The target was HD1 from Hepatospora eriocheir.

Target sequence: MIYQIFERLRNIYKIKQLTRESILKISSVVNSSESTPLIIKYAKTKILEIENKAVNNITGQINSLLIPFIRGTKHNEIRRPKRFSKNVIDILNESFAKSDYPSYEEKIKLANLCLVTLRQVNSWFINKRNRMKKLHNKDFFDKY

Starting binder sequence: MKKEAKELAKLILEIGKARFEGKKPSPELMKKYDKASDDAKNNFSYEERKKFRKYLLEGIKKLL

Predicted starting complex, target first:
Amino acid sequence: MIYQIFERLRNIYKIKQLTRESILKISSVVNSSESTPLIIKYAKTKILEIENKAVNNITGQINSLLIPFIRGTKHNEIRRPKRFSKNVIDILNESFAKSDYPSYEEKIKLANLCLVTLRQVNSWFINKRNRMKKLHNKDFFDKY
Amino acid sequence: MKKEAKELAKLILEIGKARFEGKKPSPELMKKYDKASDDAKNNFSYEERKKFRKYLLEGIKKLL
């Protein structure tokens, strides 16, 4: 799956290479003849239009390939969190107030400070964000 | 999560560029990619990963 994304990137880089070569050839013709500048500008514009269309098509294919790449396995979300002591919960809540998406380094720091695994910290932040998201959705619906 | 998506996009494009040039990506680059990829899969809920995918695509387009 990721290798299919890399193959699409190879195609994009090839298109960009060919486009650059074509523009250079057009520029060389200008230096060697009395070509009208308007015709040269038009030719370069058409080549760039072709590149843009081809790249947009391939990025659409990449978008489709990203769906299964990022979905991963849902079982990562179904970790059963160990009940944390109040002190650990307070530390984690304080960190969440600063950022609901802590860096990898911050999560390792929290795991060491709280004497829990990195996986337990990851699961806690995922569950906390989901709880906060549910509260937002409930408040929104309750206004109806 | 935009920052993480931008970083992963950069790593994907660096690997893709190396492959296009017929080069083997450095072990350091692959380690960075593996870490960033695993973080994206493990740090976000299913719903958050949908948003991450959108930001990742935007990052790829911007860096192309």

All structures and binding effects here are model predictions, so experiments might show something different.

## Trial 1: S37N/F52V

In the S37N/F52V variant, predicted recognition of the target was poorer than in the parent, the best design so far and here the starting binder. In the binder's third helix, F52 had rested against target I70, whereas the smaller valine met target F69 in a shifted pose. In its second helix, N37 lost serine's faint touch on target F69. Both swaps were dropped.

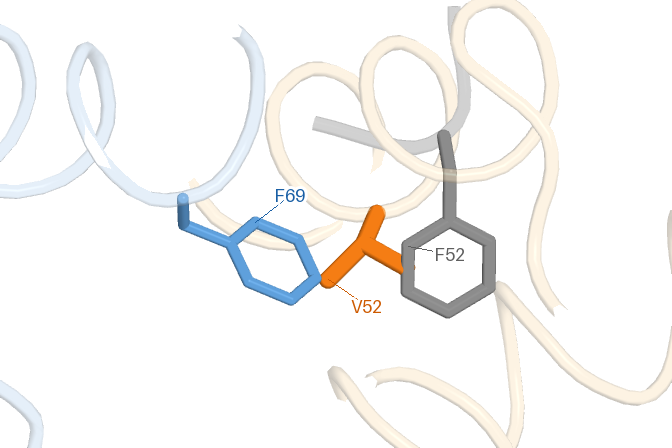
F52V beside target F69, with the old binder laid onto the new pose (old side chain gray, new one orange, target residues blue). Here and below, any dashes link polar atoms that lie close in one sampled model; only those that persist from model to model count as bonds in the text.

## Trial 2: I12K/L13M/N42D/Y46D

In terms of predicted binding, I12K/L13M/N42D/Y46D made the binder far inferior to the parent, which was kept. The variant could not be placed reliably. In the binder's first helix, I12 had grazed target I5, F6 and L9, a hydrophobic patch where a charged lysine was plausibly costly.

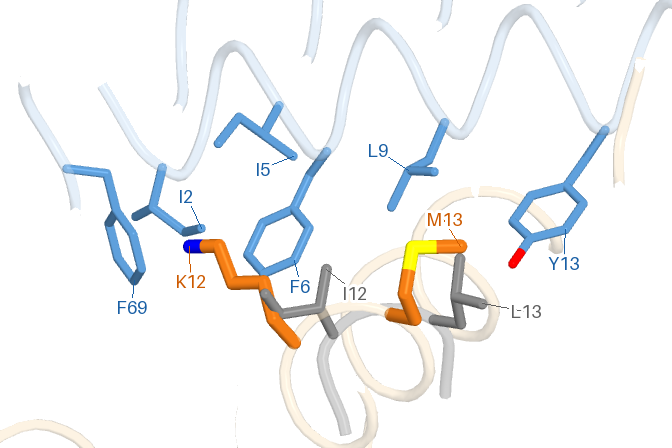
L13M and I12K on the parent's pose, near target I5, F6, L9 and Y13.

## Trial 3: M1V/K17W

Once M1V/K17W was introduced, the modelled interaction weakened, and the parent stayed. Binder W17 leaned on target Y13 as lysine had, so the large ring found no new partner. Binder L64 also lost a backbone hydrogen bond to target K16, though neither swap obviously explained that.

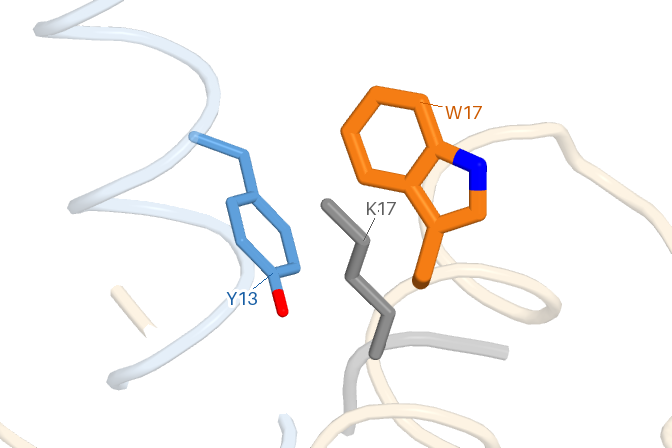
K17W beside target Y13.

## Trial 4: K17L/K41R/N42F/R49Q

The change was K17L/K41R/N42F/R49Q, and the predicted hold on the target was far looser. No dependable pose emerged. Binder R49 had hydrogen-bonded to the backbone of target I70 and R71, which a shorter, neutral glutamine might have struggled to reach. The parent was retained.

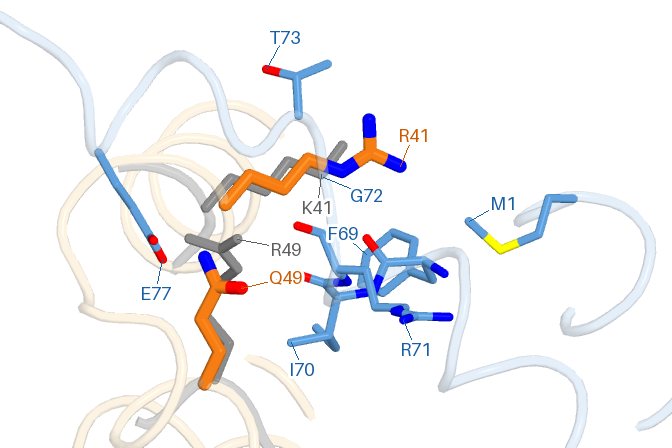
K41R and R49Q on the parent's pose, near target F69, I70, R71 and E77.

## Trial 5: E48M/K61E

With E48M/K61E in place, the binder was predicted to roughly match the parent, and the swaps were not kept. Binder position 48 gave up a salt bridge to target R129, and position 61 left target T59. New packing in the shifted pose, including binder I12 against target I2 and F6, may have compensated.

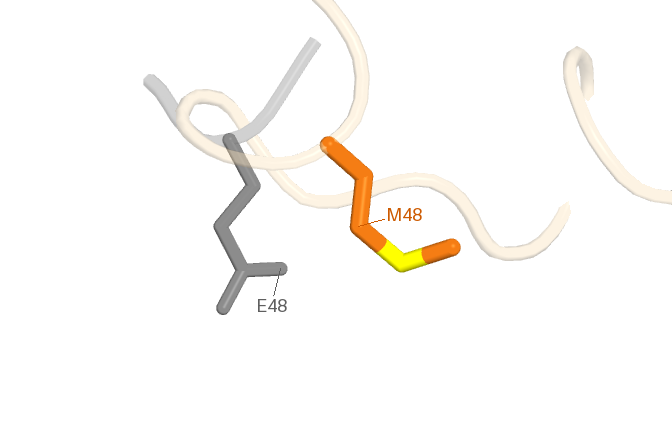
E48M, with the old binder laid onto the new pose and no target residue close enough to draw.

## Trial 6: F20H/S37D/L57V/L64Y

In the F20H/S37D/L57V/L64Y variant, computed recognition was far poorer, so the parent stood. The variant's placement was uncertain. Binder F20 had covered target R10, Y13 and K14, binder L57 had met target N63 and L66, and binder L64 had lain against target I12. Reshaping these nonpolar contacts together may have spoiled the fit.

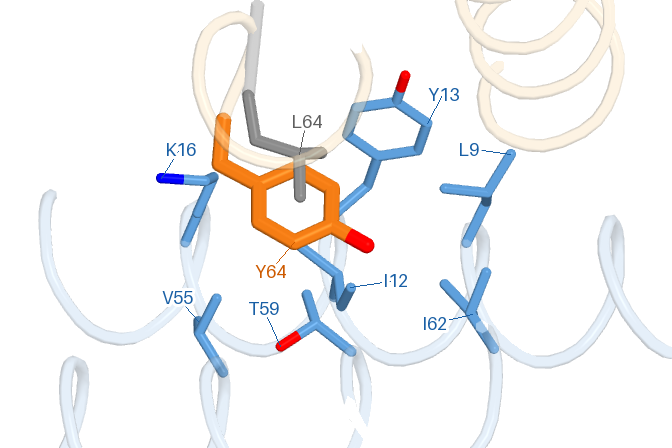
L64Y on the parent's pose, near target L9, I12, Y13 and K16.

## Trial 7: I15L/G16T/R49Y/R53E

For binding the target, I15L/G16T/R49Y/R53E was predicted to be far inferior and was discarded. Without a trustworthy pose, only the old contacts offered clues. Tyrosine probably could not reproduce binder R49's bonds to the target backbone, while a branched threonine at binder position 16 may have crowded target F6, L9 and Y13.

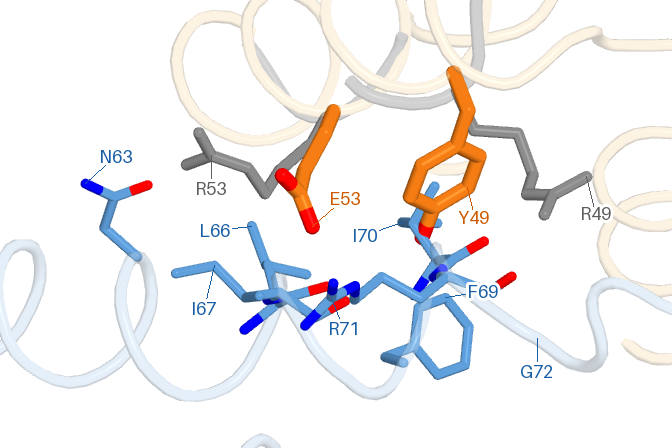
R49Y and R53E on the parent's pose, near target N63, L66, I70 and R71.

## Trial 8: R19Q/R53K

Once R19Q/R53K was introduced, the predicted interaction weakened sharply, and the parent remained. Binder R19 had formed a salt bridge with target E7, while binder R53 had hydrogen-bonded to target N63 and lain along L66, I67 and I70. The variant had no reliable pose, leaving it unclear why these fairly mild swaps cost so much.

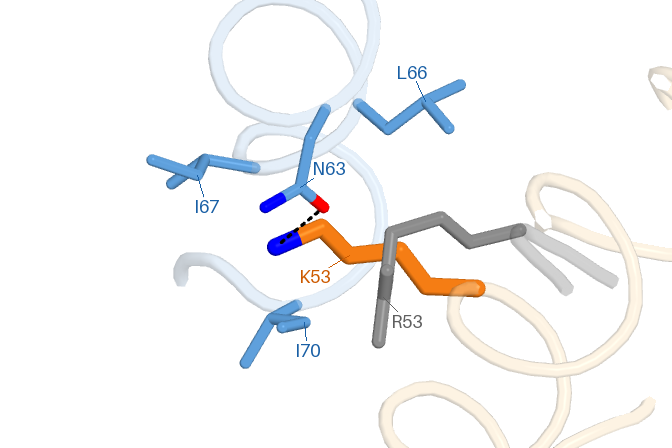
R53K among target N63, L66, I67 and I70.

## Trial 9: G16A/S37W

The change was G16A/S37W, and the predicted hold was tighter. Alanine's methyl group settled against target F6, L9 and Y13, which glycine had only grazed. Tryptophan spread over target I2, L66 and F69, where serine had just brushed F69. Burying this hydrophobic surface presumably outweighed the losses as the pose shifted, including binder R19's salt bridge to target E7. The variant became the parent.

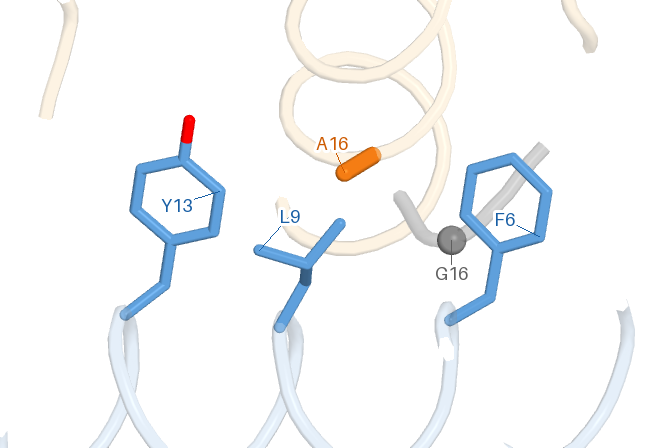
G16A beside target F6, L9 and Y13.

## Trial 10: K24E/D34S/L57M/L63G

With K24E/D34S/L57M/L63G in place, the binder was predicted to outbind the parent. Binder L57 had by now touched only target N63, whereas the longer, flexible methionine reached target T59, I62, N63 and L66. The other swapped positions made little or no contact, so L57M was the likeliest contributor, though it was not tested alone. All four swaps were carried forward.

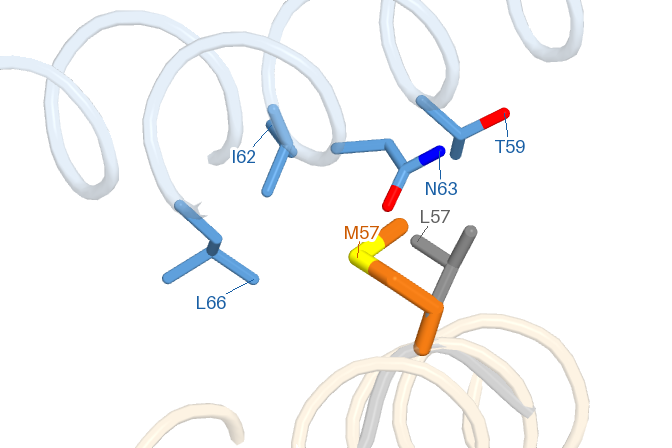
L57M among target T59, I62, N63 and L66, with the old binder laid onto the new pose.

## Trial 11: F20A/E24P

In the F20A/E24P variant, modelled recognition was poorer, and the parent was kept. Binder F20 had spanned target Y13, K14 and Q17, but alanine reached only Y13. Losing the ring's broad surface was a plausible cause, although proline could also have altered the binder's neighboring loop.

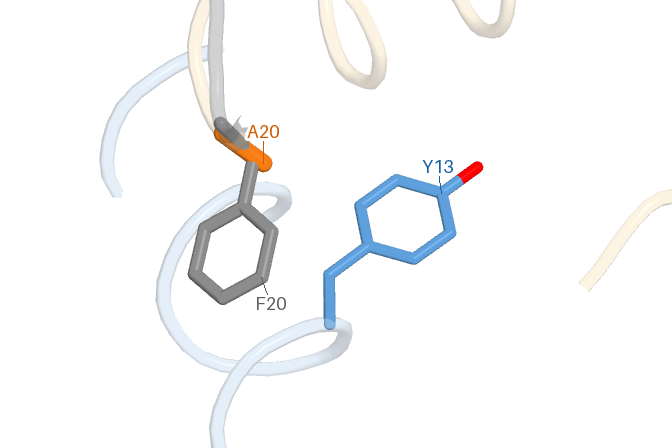
F20A beside target Y13, with the old binder laid onto the new pose.

## Trial 12: R19M/K31R/K41H/R53V

In terms of expected binding, R19M/K31R/K41H/R53V made the binder superior, and it became the parent. In a shifted pose, binder M19 met target F6 in place of arginine's contacts around target L113. Binder H41 reached target G72 and K74 where lysine had found no steady partner, and binder position 31 stayed out of contact.

Binder V53 gave up the hydrogen bond to target N63 but nestled against L66, F69 and I70. Those target side chains are nonpolar, so valine plausibly suited them better than arginine, although the credit belonged to the whole set.

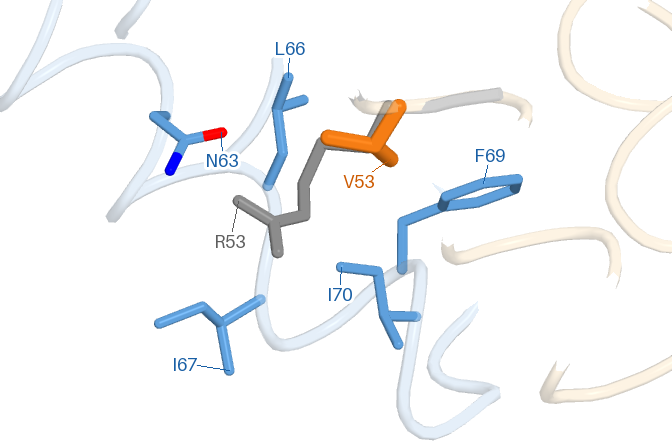
R53V near target N63, L66, F69 and I70.

## Trial 13: I15V/M30F/D38N/F52Y

Once I15V/M30F/D38N/F52Y was introduced, the computed interaction weakened greatly, and the swaps were dropped. Binder V15 still met target F6, and binder Y52 still met target F69, while binder H41 lost target K74. Burying tyrosine's hydroxyl might have been costly, but the modest contact changes did not explain so large a decline.

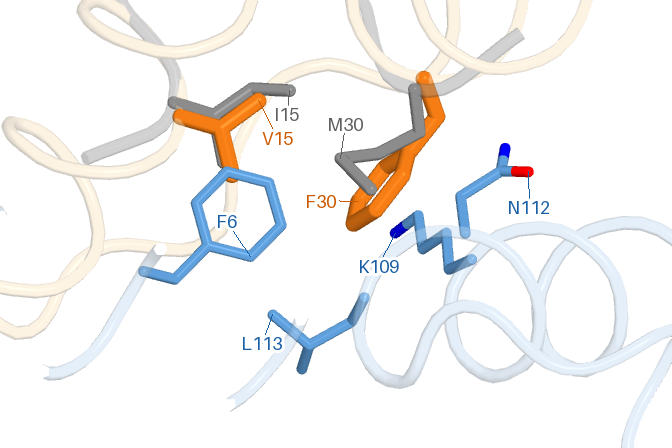
M30F and I15V with target F6, K109, N112 and L113, the old binder laid onto the new pose.

## Trial 14: I15V/F20K/P27I/D38M

The change was I15V/F20K/P27I/D38M, and the modelled hold was looser, so the parent stayed. Like alanine earlier, lysine at binder position 20 kept target Y13 but lost K14 and Q17, again suggesting that a ring fitted better. New contacts, including a salt bridge from binder E24 to target K109, apparently did not make up the difference.

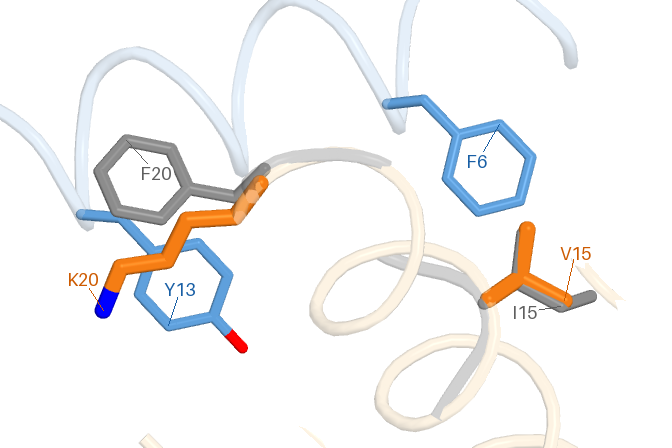
F20K and I15V beside target F6 and Y13, with the old binder laid onto the new pose.

## Trial 15: A18L/F44Y

With A18L/F44Y in place, the binder appeared in the prediction to roughly match the parent, which was retained. Neither position steadily touched the target before or after, probably explaining why the extra bulk was tolerated. Binder H41 again lost target K74, suggesting that this contact mattered little by itself.

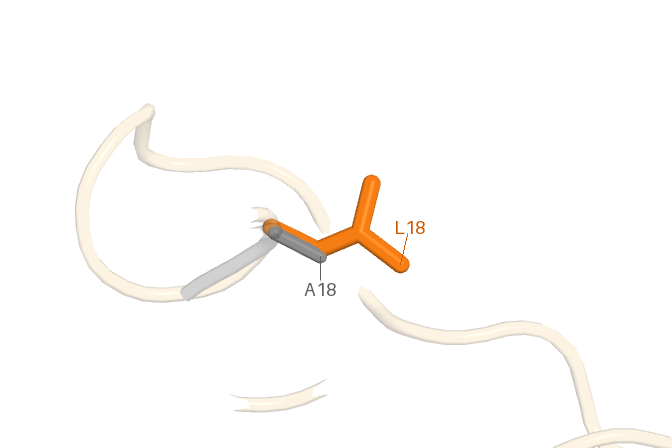
A18L, with no target residue close enough to draw.

## Trial 16: F20G/M30L/W37A/H41A

In the F20G/M30L/W37A/H41A variant, predicted recognition was far poorer, and the parent stood. Binder W37 had bridged target I2, L66, F69 and H75, and alanine held none of them. Binder G20 and A41 made only glancing contacts, and the pose moved. Removing three rings together presumably left much of the site uncovered.

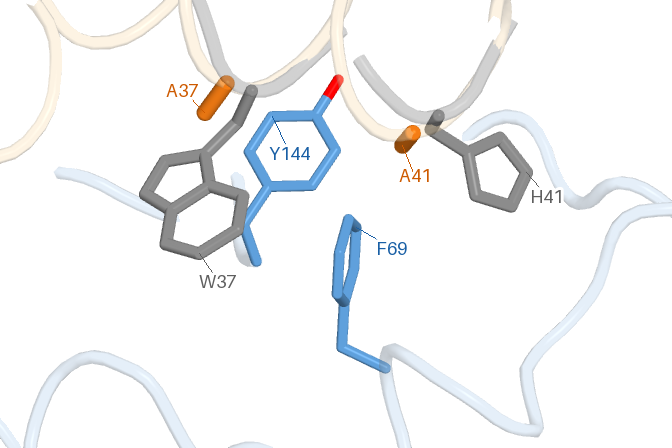
H41A and W37A with target F69 and Y144, the old binder laid onto the new pose.

## Trial 17: W37R/Y46I/K61H/L64E

In terms of computed binding, W37R/Y46I/K61H/L64E made the binder far inferior and was discarded. No pose could be trusted. The swaps put charges where binder W37 had covered a largely hydrophobic patch and binder L64 had met target I12 and Y13. Stripping water from charged groups is costly, which may have contributed.

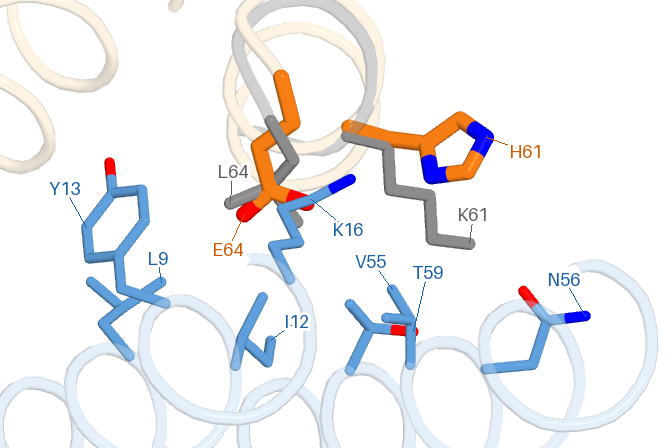
L64E and K61H on the parent's pose, near target I12, Y13, K16 and T59.

## Trial 18: M30L/S34D/W37S/H41K

Once M30L/S34D/W37S/H41K was introduced, the predicted interaction weakened markedly, and the parent remained. Binder positions 37 and 41 reverted to their starting residues and merely brushed target F69 in a shifted pose. This pointed again to the value of tryptophan's broad face, though its loss could not be separated from the other swaps.

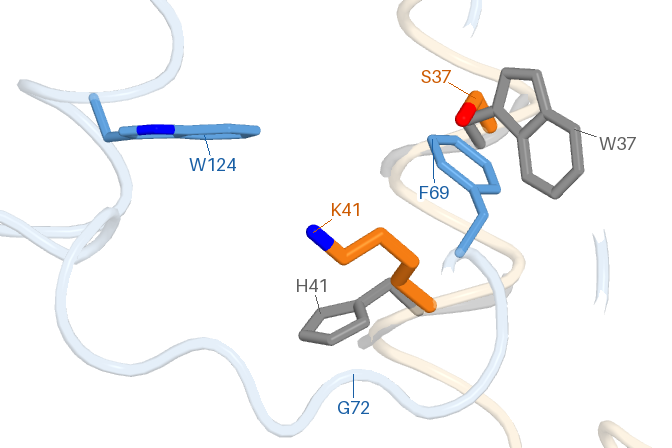
H41K and W37S with target F69, G72 and W124, the old binder laid onto the new pose.

## Trial 19: A16M/M30F/K50M/L64I

The change was A16M/M30F/K50M/L64I, and the expected hold was far looser, so the parent was kept. Binder M16 retained target L9 but lost F6 as the pose shifted, suggesting that methionine overfilled a space suited to alanine. Binder I64 also lost target Y13, and binder M50 only skimmed target I70, where lysine had packed.

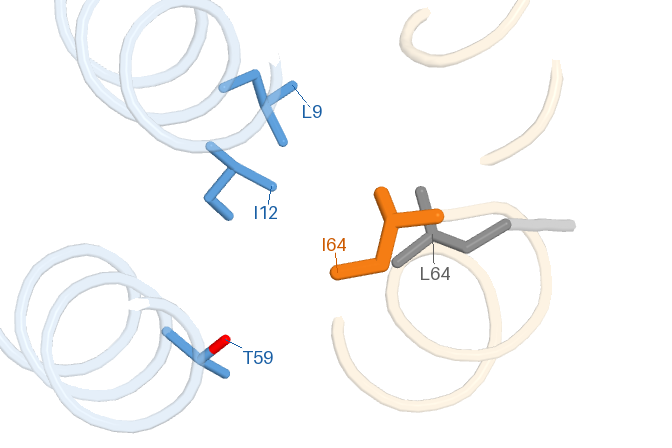
L64I near target L9, I12 and T59, with the old binder laid onto the new pose.

## The final design and what the target favored

The best design came from trial 12 and was predicted to bind far better than the start. It carried G16A/R19M/K24E/K31R/D34S/S37W/K41H/R53V/L57M/L63G.

Final binder sequence: MKKEAKELAKLILEIAKAMFEGKEPSPELMRKYSKAWDDAHNNFSYEERKKFVKYLMEGIKKGL

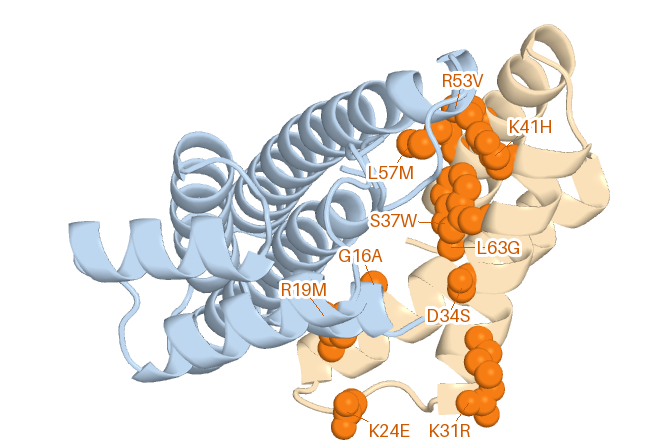
The final complex, with the target pale blue, the binder pale orange and side chains that differ from the start as orange spheres.

The predictions favored close nonpolar coverage of two helical stretches of the target, around F6, L9 and Y13 and around L66, F69 and I70. Because swaps came in groups, each positional preference was an inference. In the binder's first helix, the favored residues were a small alanine at 16 against target F6 and L9, methionine at 19 against target F6, and phenylalanine at 20 across target Y13, K14 and Q17. In its second helix, they were a large tryptophan at 37, bridging both stretches, and histidine at 41 beside the target's loop.

Further along the binder, the predictions favored arginine at 49 for bonding to the target backbone, phenylalanine at 52, a compact valine at 53, a flexible methionine at 57 and leucine at 64. They disfavored sets of swaps that removed the rings at binder positions 20 or 37, put a side chain larger than alanine at 16, replaced R49 or F52, or introduced charge at 12, 37 or 64.